Mutations in an antibody Fv directed at a DUF779 domain-containing protein

The target was a DUF779 domain-containing protein: MAIQRVVASDAALNLINDLKLRHGELIFHQSGGCCDGSAPMCFAAGEFMLGDADILLGEIGNVPFYMSKSQYEYWKHTQLIIDAIPGNGGMFSLERPSGLRFITRSRLFTDEELSDL

The starting Fv, numbered sequentially along each chain, was: VH: DVQLQESGPSLVKPSQTLSLTCSVTGDSVTRRLWSWIRKFPGNRLEYMGYVDLDGDPTYNPSLKSRISITRDTSKNQYYLDLNSVTTEDTATYYCANAHGFYWGQGTLVTVSA VL: DIVLTQSPATLSVTPGNSVSLSCRASQSVVDLLHWYQQKSHESPRLLIKFATTLLSGIPSRFSGSGSGTDFTLSINSVETEDFGMYFCQQNFGDHVTFGGGTKLEIK

All structures and binding outcomes here were predicted computationally rather than measured.

The first variant carried light-chain p.Leu54Asn and p.Ser56Val in CDR-L2. Leu54 had no stable contact, and Ser56 grazed target Gly51. The variant was predicted to bind better and became the incumbent. Asn54 lightly touched target Gly51 and Asp52, Val56 brushed target Leu50, and heavy-chain Arg32 gained a salt bridge to target Glu47. Asparagine may suit this polar stretch of loop, although neither mutation was tested alone.

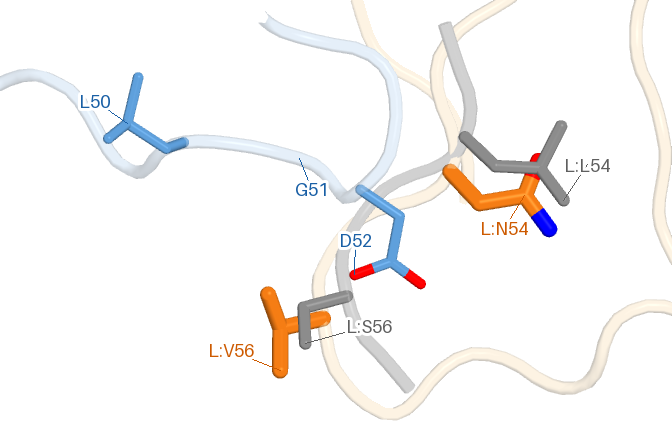
Light-chain p.Leu54Asn and p.Ser56Val, with old side chains gray, new ones orange, and target Leu50, Gly51 and Asp52 blue. Here and below, any dashes link polar atoms that lie close in one sampled model; only those that persist from model to model count as bonds in the text.

Light-chain p.Phe50His and p.Thr53Asn altered the same CDR, where Phe50 lay against target His29, Ser31 and Phe43, and Thr53 against target Gly51. Predicted binding was about the same, and the incumbent stayed. His50 contacted target His29 and Phe48, while Asn53 hydrogen-bonded to target Asp54 and the backbone of Asp52 and Ala53. Losses elsewhere, including the Glu47 salt bridge, may have offset these bonds.

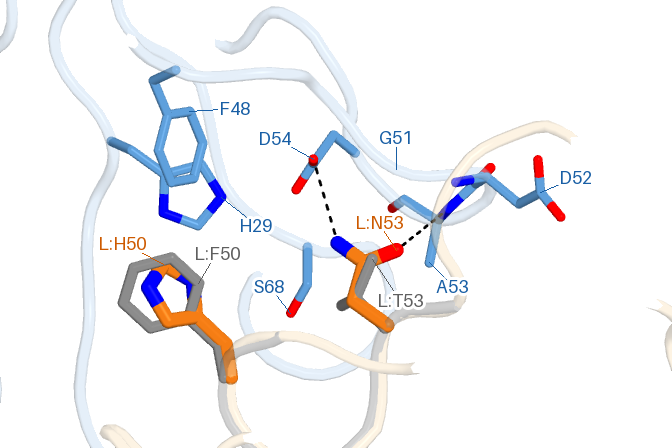
Light-chain p.Phe50His and p.Thr53Asn with target His29, Phe48 and Gly51 to Asp54.

In CDR-L1, light-chain p.Asp31Pro and p.Leu32Val replaced two neighbors of target Ser31; Asp31 also hydrogen-bonded to the target Gly32 backbone. This pair was predicted to bind worse. Pro31 rested against target Gly32 and Gly33, and Val32 against target Met41. Proline's side chain cannot form hydrogen bonds, which plausibly contributed.

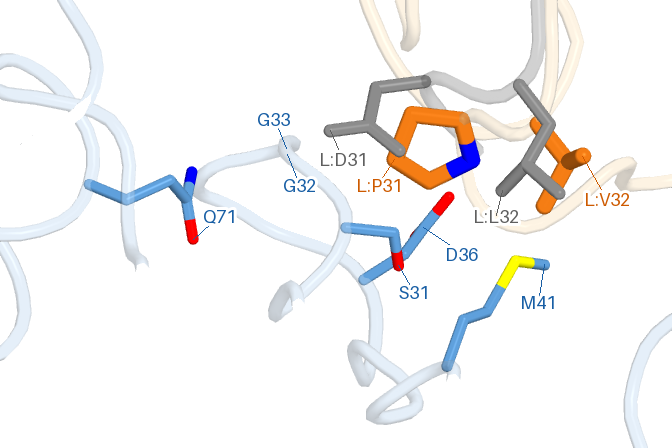
Light-chain p.Asp31Pro and p.Leu32Val with target Ser31, Gly32, Gly33 and Met41.

Light-chain p.Lys49Glu was paired with light-chain p.Phe50Met. Framework Lys49 had formed a salt bridge with target Asp54 and a hydrogen bond to the target Met49 backbone, while Phe50 touched target His29, Ser31 and Phe43. The prediction was for worse binding. Both new residues leaned on target Phe48 instead, and Glu49 sat near Asp54, probably turning attraction into repulsion.

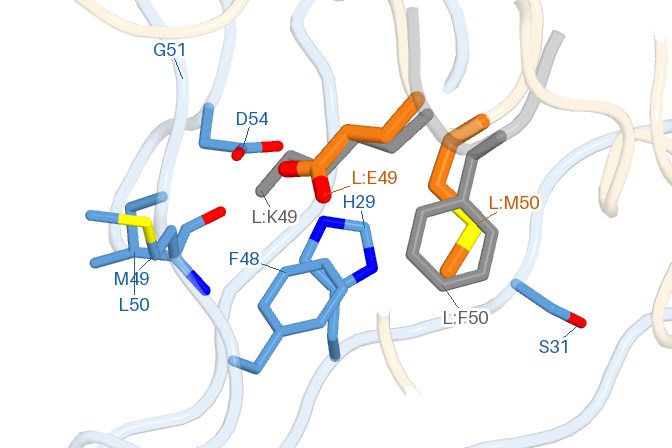
Light-chain p.Lys49Glu and p.Phe50Met with target His29, Phe48, Met49 and Asp54.

Heavy-chain p.Leu33Thr and light-chain p.Leu32Asn made two leucines polar. The former, in CDR-H1, had touched target Glu47 and Phe92, and the latter target Ser31. The variant was predicted to bind about as well as the incumbent and was not retained. Thr33 kept a backbone hydrogen bond to Glu47 and added one from its side chain, while Asn32 bonded to Ser31. Such bonds may only repay the cost of shedding water.

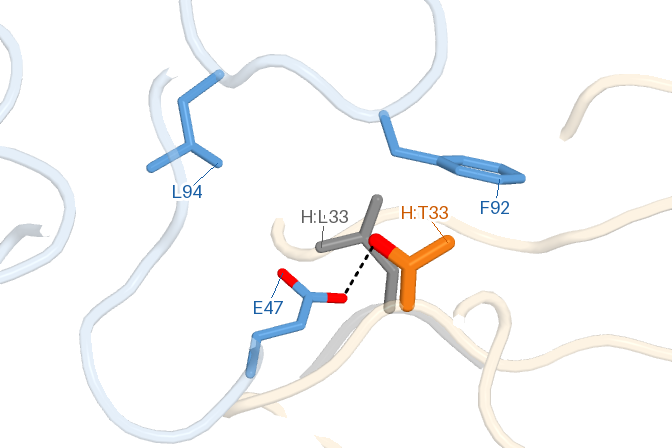
Heavy-chain p.Leu33Thr with target Glu47, Phe92 and Leu94.

Another variant joined heavy-chain p.Tyr102His in CDR-H3 with light-chain p.Lys49Asp. Tyr102 had only skimmed target Met49, whereas Lys49 held that residue's backbone and target Asp54. Binding was predicted to be worse. His102 made no lasting contact, and Asp49 merely brushed target Phe48. Loss of the lysine's polar interactions seemed the likelier cause.

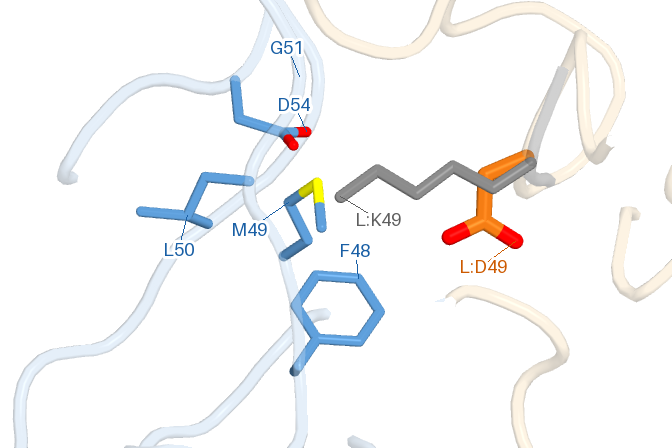
Light-chain p.Lys49Asp with target Phe48, Met49 and Asp54.

Heavy-chain p.Phe101Val and light-chain p.Asn91Thr changed the third CDR of each chain, where Phe101 met target Met49 and Asn91 met target Met91 and Phe92. Predicted binding hardly changed, leaving the incumbent in place. Val101 still reached Met49, and Thr91 kept Met91 but not Phe92. The Met49 contact apparently did not require an aromatic ring.

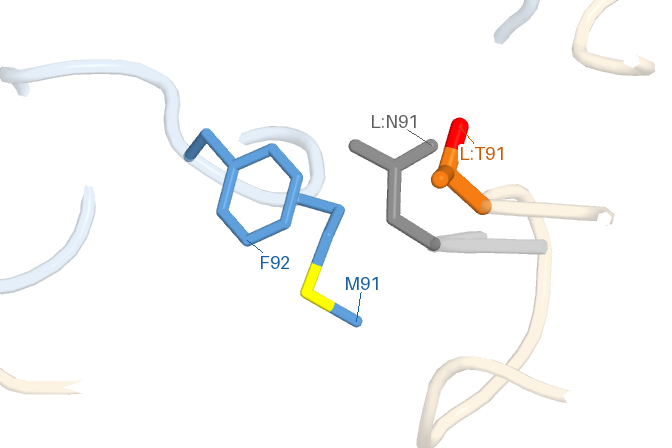
Light-chain p.Asn91Thr with target Met91 and Phe92.

Heavy-chain p.His99Arg replaced a CDR-H3 residue lying among target Phe43, Glu47 and Phe92, and light-chain p.Lys49Tyr replaced the partner of target Met49 and Asp54. The combination was predicted to bind far worse. Arg99 kept the histidine's neighbors and added target Phe48, but Tyr49 touched only Phe48. The missing lysine bonds and a long, charged side chain among phenylalanines may both have been costly.

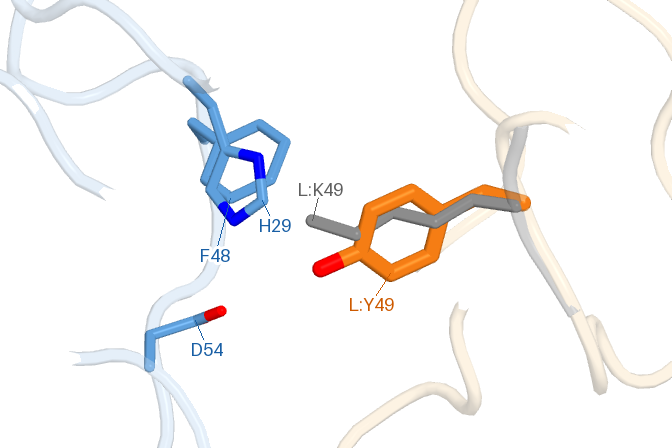
Light-chain p.Lys49Tyr with target His29, Phe48 and Asp54, the old binder superimposed on the new pose.

Heavy-chain p.His99Glu changed the same neighbor of target Phe43, Glu47 and Phe92, this time with light-chain p.Asn91Met beside target Met91 and Phe92. Worse binding was predicted. The new methionine preserved both contacts, but Glu99 made only a backbone hydrogen bond to Glu47. New bonds from heavy-chain Asn97 and Ala98 to Glu47 seemingly did not compensate for the lost aromatic packing.

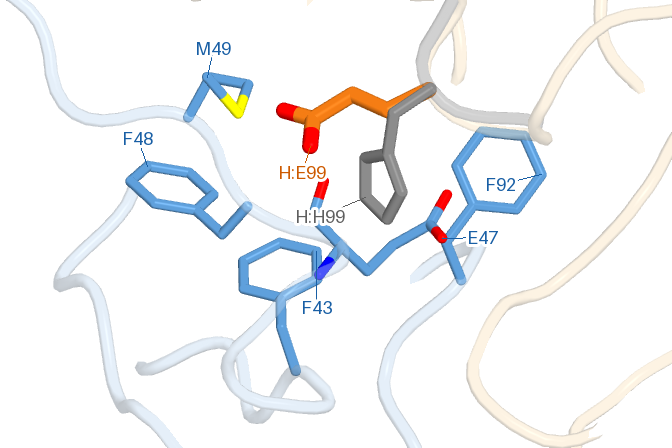
Heavy-chain p.His99Glu with target Phe43, Glu47 and Phe92.

Heavy-chain p.Tyr50Trp in CDR-H2 was combined with light-chain p.Leu32Met. Tyr50 had contacted target Met91 and Phe92, and Leu32 target Ser31. Predicted to bind better, this variant became the incumbent. Trp50 lay against Phe92 alone, and Met32 made glancing contact with target Met41 and Met91. The larger ring may cover Phe92 more fully, but the contacts did not clearly explain the gain or assign it to either mutation.

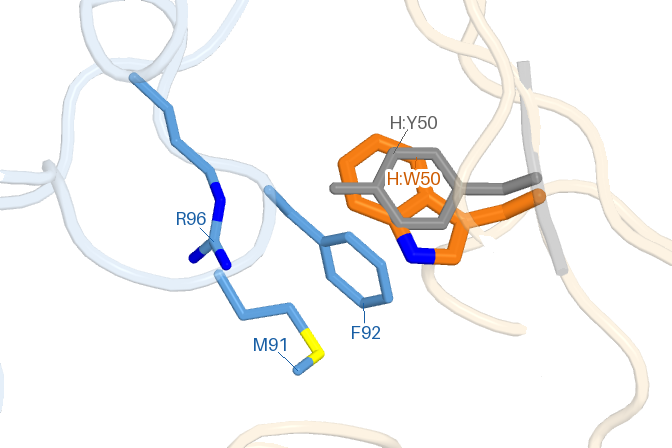
Heavy-chain p.Tyr50Trp with target Met91, Phe92 and Arg96.

Light-chain p.His95Tyr and p.Val96Tyr enlarged adjacent CDR-L3 residues. Val96 had rested on target Met91, which His95 only just reached. The variant was predicted to bind far worse. Its position on the target could not be modelled reliably, so no new contacts could be assigned. Crowding near target Met91 and Phe92 was one possible reason.

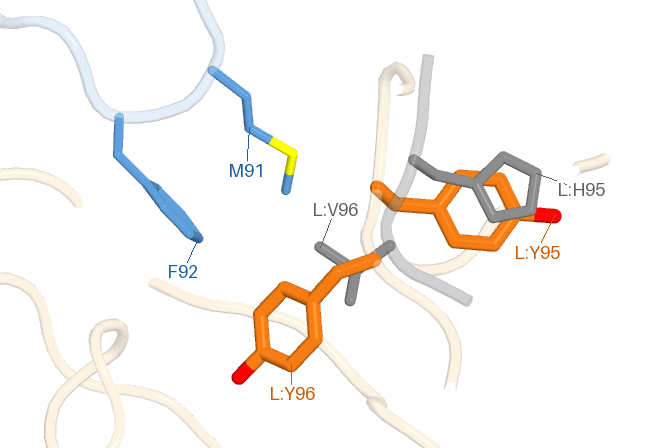
Light-chain p.His95Tyr and p.Val96Tyr with target Met91 and Phe92.

Heavy-chain p.Ala98Arg in CDR-H3 came with light-chain p.Met32Gln. Ala98 had abutted target Phe92, and Met32 had grazed target Met41 and Met91. Predicted binding was worse. Arg98 formed a salt bridge with target Glu47 and bonded to the Phe92 backbone, while Gln32 bonded to target Ser31. However, heavy-chain Arg32 lost its packing and salt bridge with Glu47, suggesting that one arginine had displaced the other.

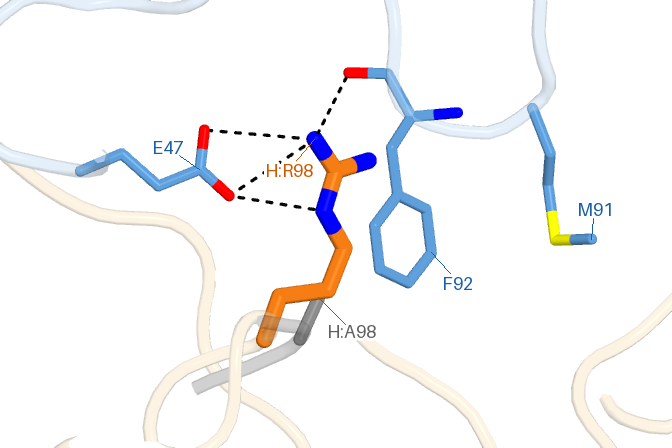
Heavy-chain p.Ala98Arg with target Glu47, Met91 and Phe92.

Heavy-chain p.Leu53Lys altered a CDR-H2 contact with target His23 and Leu94, and light-chain p.Gly93Ala a marginal CDR-L3 contact with target Met91. Together they gave a variant predicted to bind far worse. Both positions kept their neighbors, but the Glu47 salt bridge and a bond from light-chain Asn54 to target Asp52 disappeared. Placing a charge against hydrophobic Leu94 may have unsettled the interface.

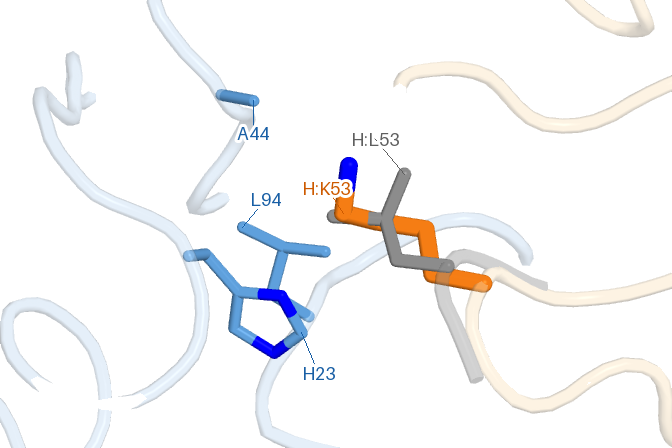
Heavy-chain p.Leu53Lys with target His23, Ala44 and Leu94.

Heavy-chain p.Leu33Phe and p.Asp54Thr followed. Leu33 had touched target Glu47 and Phe92, while Asp54 of CDR-H2 formed a salt bridge with target Arg22. The variant was expected to bind worse. Phe33 extended its contacts to target Leu94, but Thr54 only brushed target His23. The salt bridges to Arg22 and Glu47 were both lost, which probably outweighed the added packing.

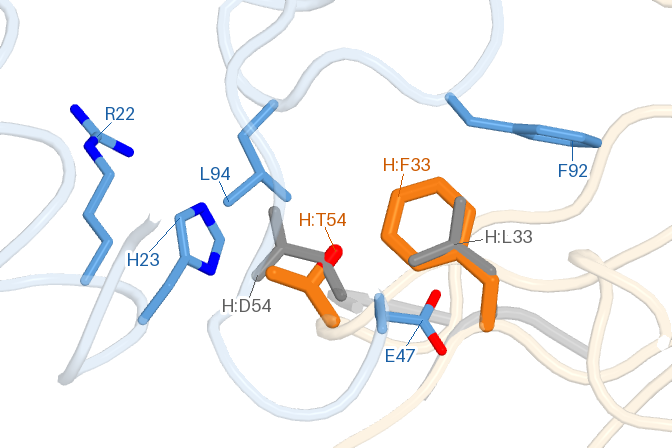
Heavy-chain p.Leu33Phe and p.Asp54Thr with target Arg22, His23, Glu47, Phe92 and Leu94.

Heavy-chain p.Ala98Gln and light-chain p.Asn91Asp changed two residues bordering target Phe92. Far worse binding was predicted. Both replacements still touched the ring, but heavy-chain His99 no longer did. Extra polar bulk and a negative charge were probably ill suited to this hydrophobic site, though their effects could not be separated.

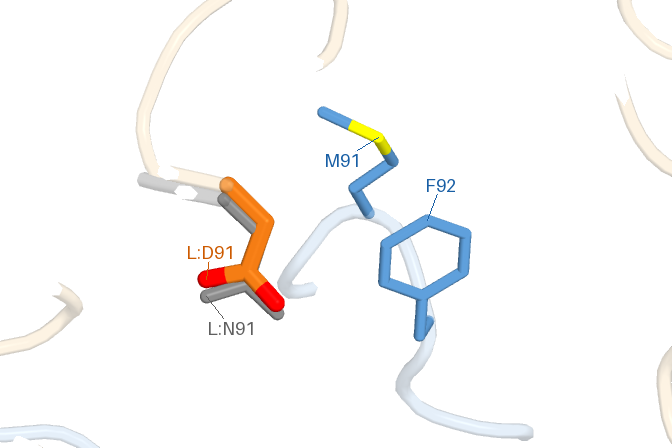
Light-chain p.Asn91Asp with target Met91 and Phe92.

Heavy-chain p.Leu53Met was paired with light-chain p.Gly93Lys. Leu53 had lain against target His23 and Leu94, and Gly93 at the edge of target Met91. The variant was predicted to bind better and replaced the incumbent. Met53 kept both contacts and added target Ala44, Lys93 remained peripheral, and heavy-chain Asn97 gained a hydrogen bond to target Glu47. Flexible, uncharged methionine may fill this patch better, although the lysine could also have contributed.

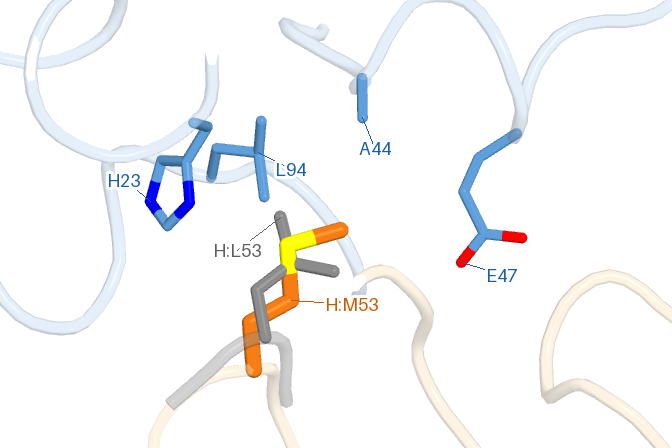
Heavy-chain p.Leu53Met with target His23, Ala44, Glu47 and Leu94.

This last variant was the best overall and was predicted to bind far better than the starting Fv, through a confidently modelled interface. It carried heavy-chain p.Tyr50Trp and p.Leu53Met, and light-chain p.Leu32Met, p.Leu54Asn, p.Ser56Val and p.Gly93Lys.

Its sequence was: VH: DVQLQESGPSLVKPSQTLSLTCSVTGDSVTRRLWSWIRKFPGNRLEYMGWVDMDGDPTYNPSLKSRISITRDTSKNQYYLDLNSVTTEDTATYYCANAHGFYWGQGTLVTVSA VL: DIVLTQSPATLSVTPGNSVSLSCRASQSVVDMLHWYQQKSHESPRLLIKFATTNLVGIPSRFSGSGSGTDFTLSINSVETEDFGMYFCQQNFKDHVTFGGGTKLEIK

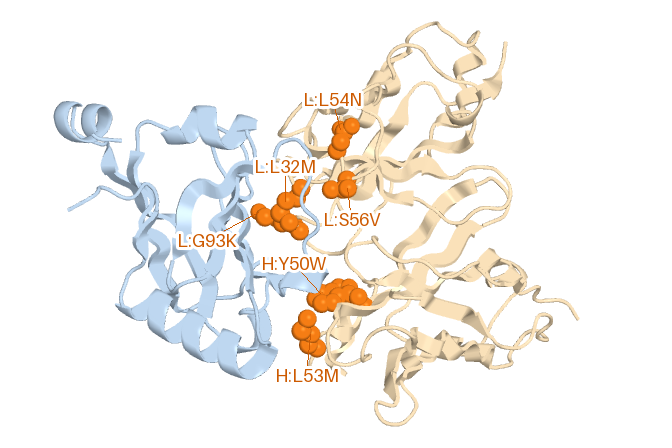
The final complex, with the target pale blue, the binder pale orange and side chains that differ from the start as orange spheres.

Because mutations always came in pairs, preferences at single positions remained inferences. Around target Phe92, the predictions favored aromatic side chains at heavy-chain positions 50 and 99, a small alanine at heavy-chain 98, and compact, neutral residues at light-chain 91 and 96. Against target His23, Ala44 and Leu94, they favored a flexible hydrophobic residue at heavy-chain 53, and methionine likewise suited light-chain 32 near target Met41.

The favored polar contacts were light-chain Lys49 with target Asp54 and the Met49 backbone, light-chain Asp31 with target Gly32, and light-chain Asn54 with target Asp52, while heavy-chain Arg32, Asn97 and the Leu33 backbone held target Glu47. The predictions argued against replacing light-chain Lys49 or heavy-chain Asp54, putting a charge at heavy-chain 53 or 99 or light-chain 91, and enlarging heavy-chain 98 or light-chain 95 and 96. Additional hydrogen bonds did not by themselves ensure better predicted binding.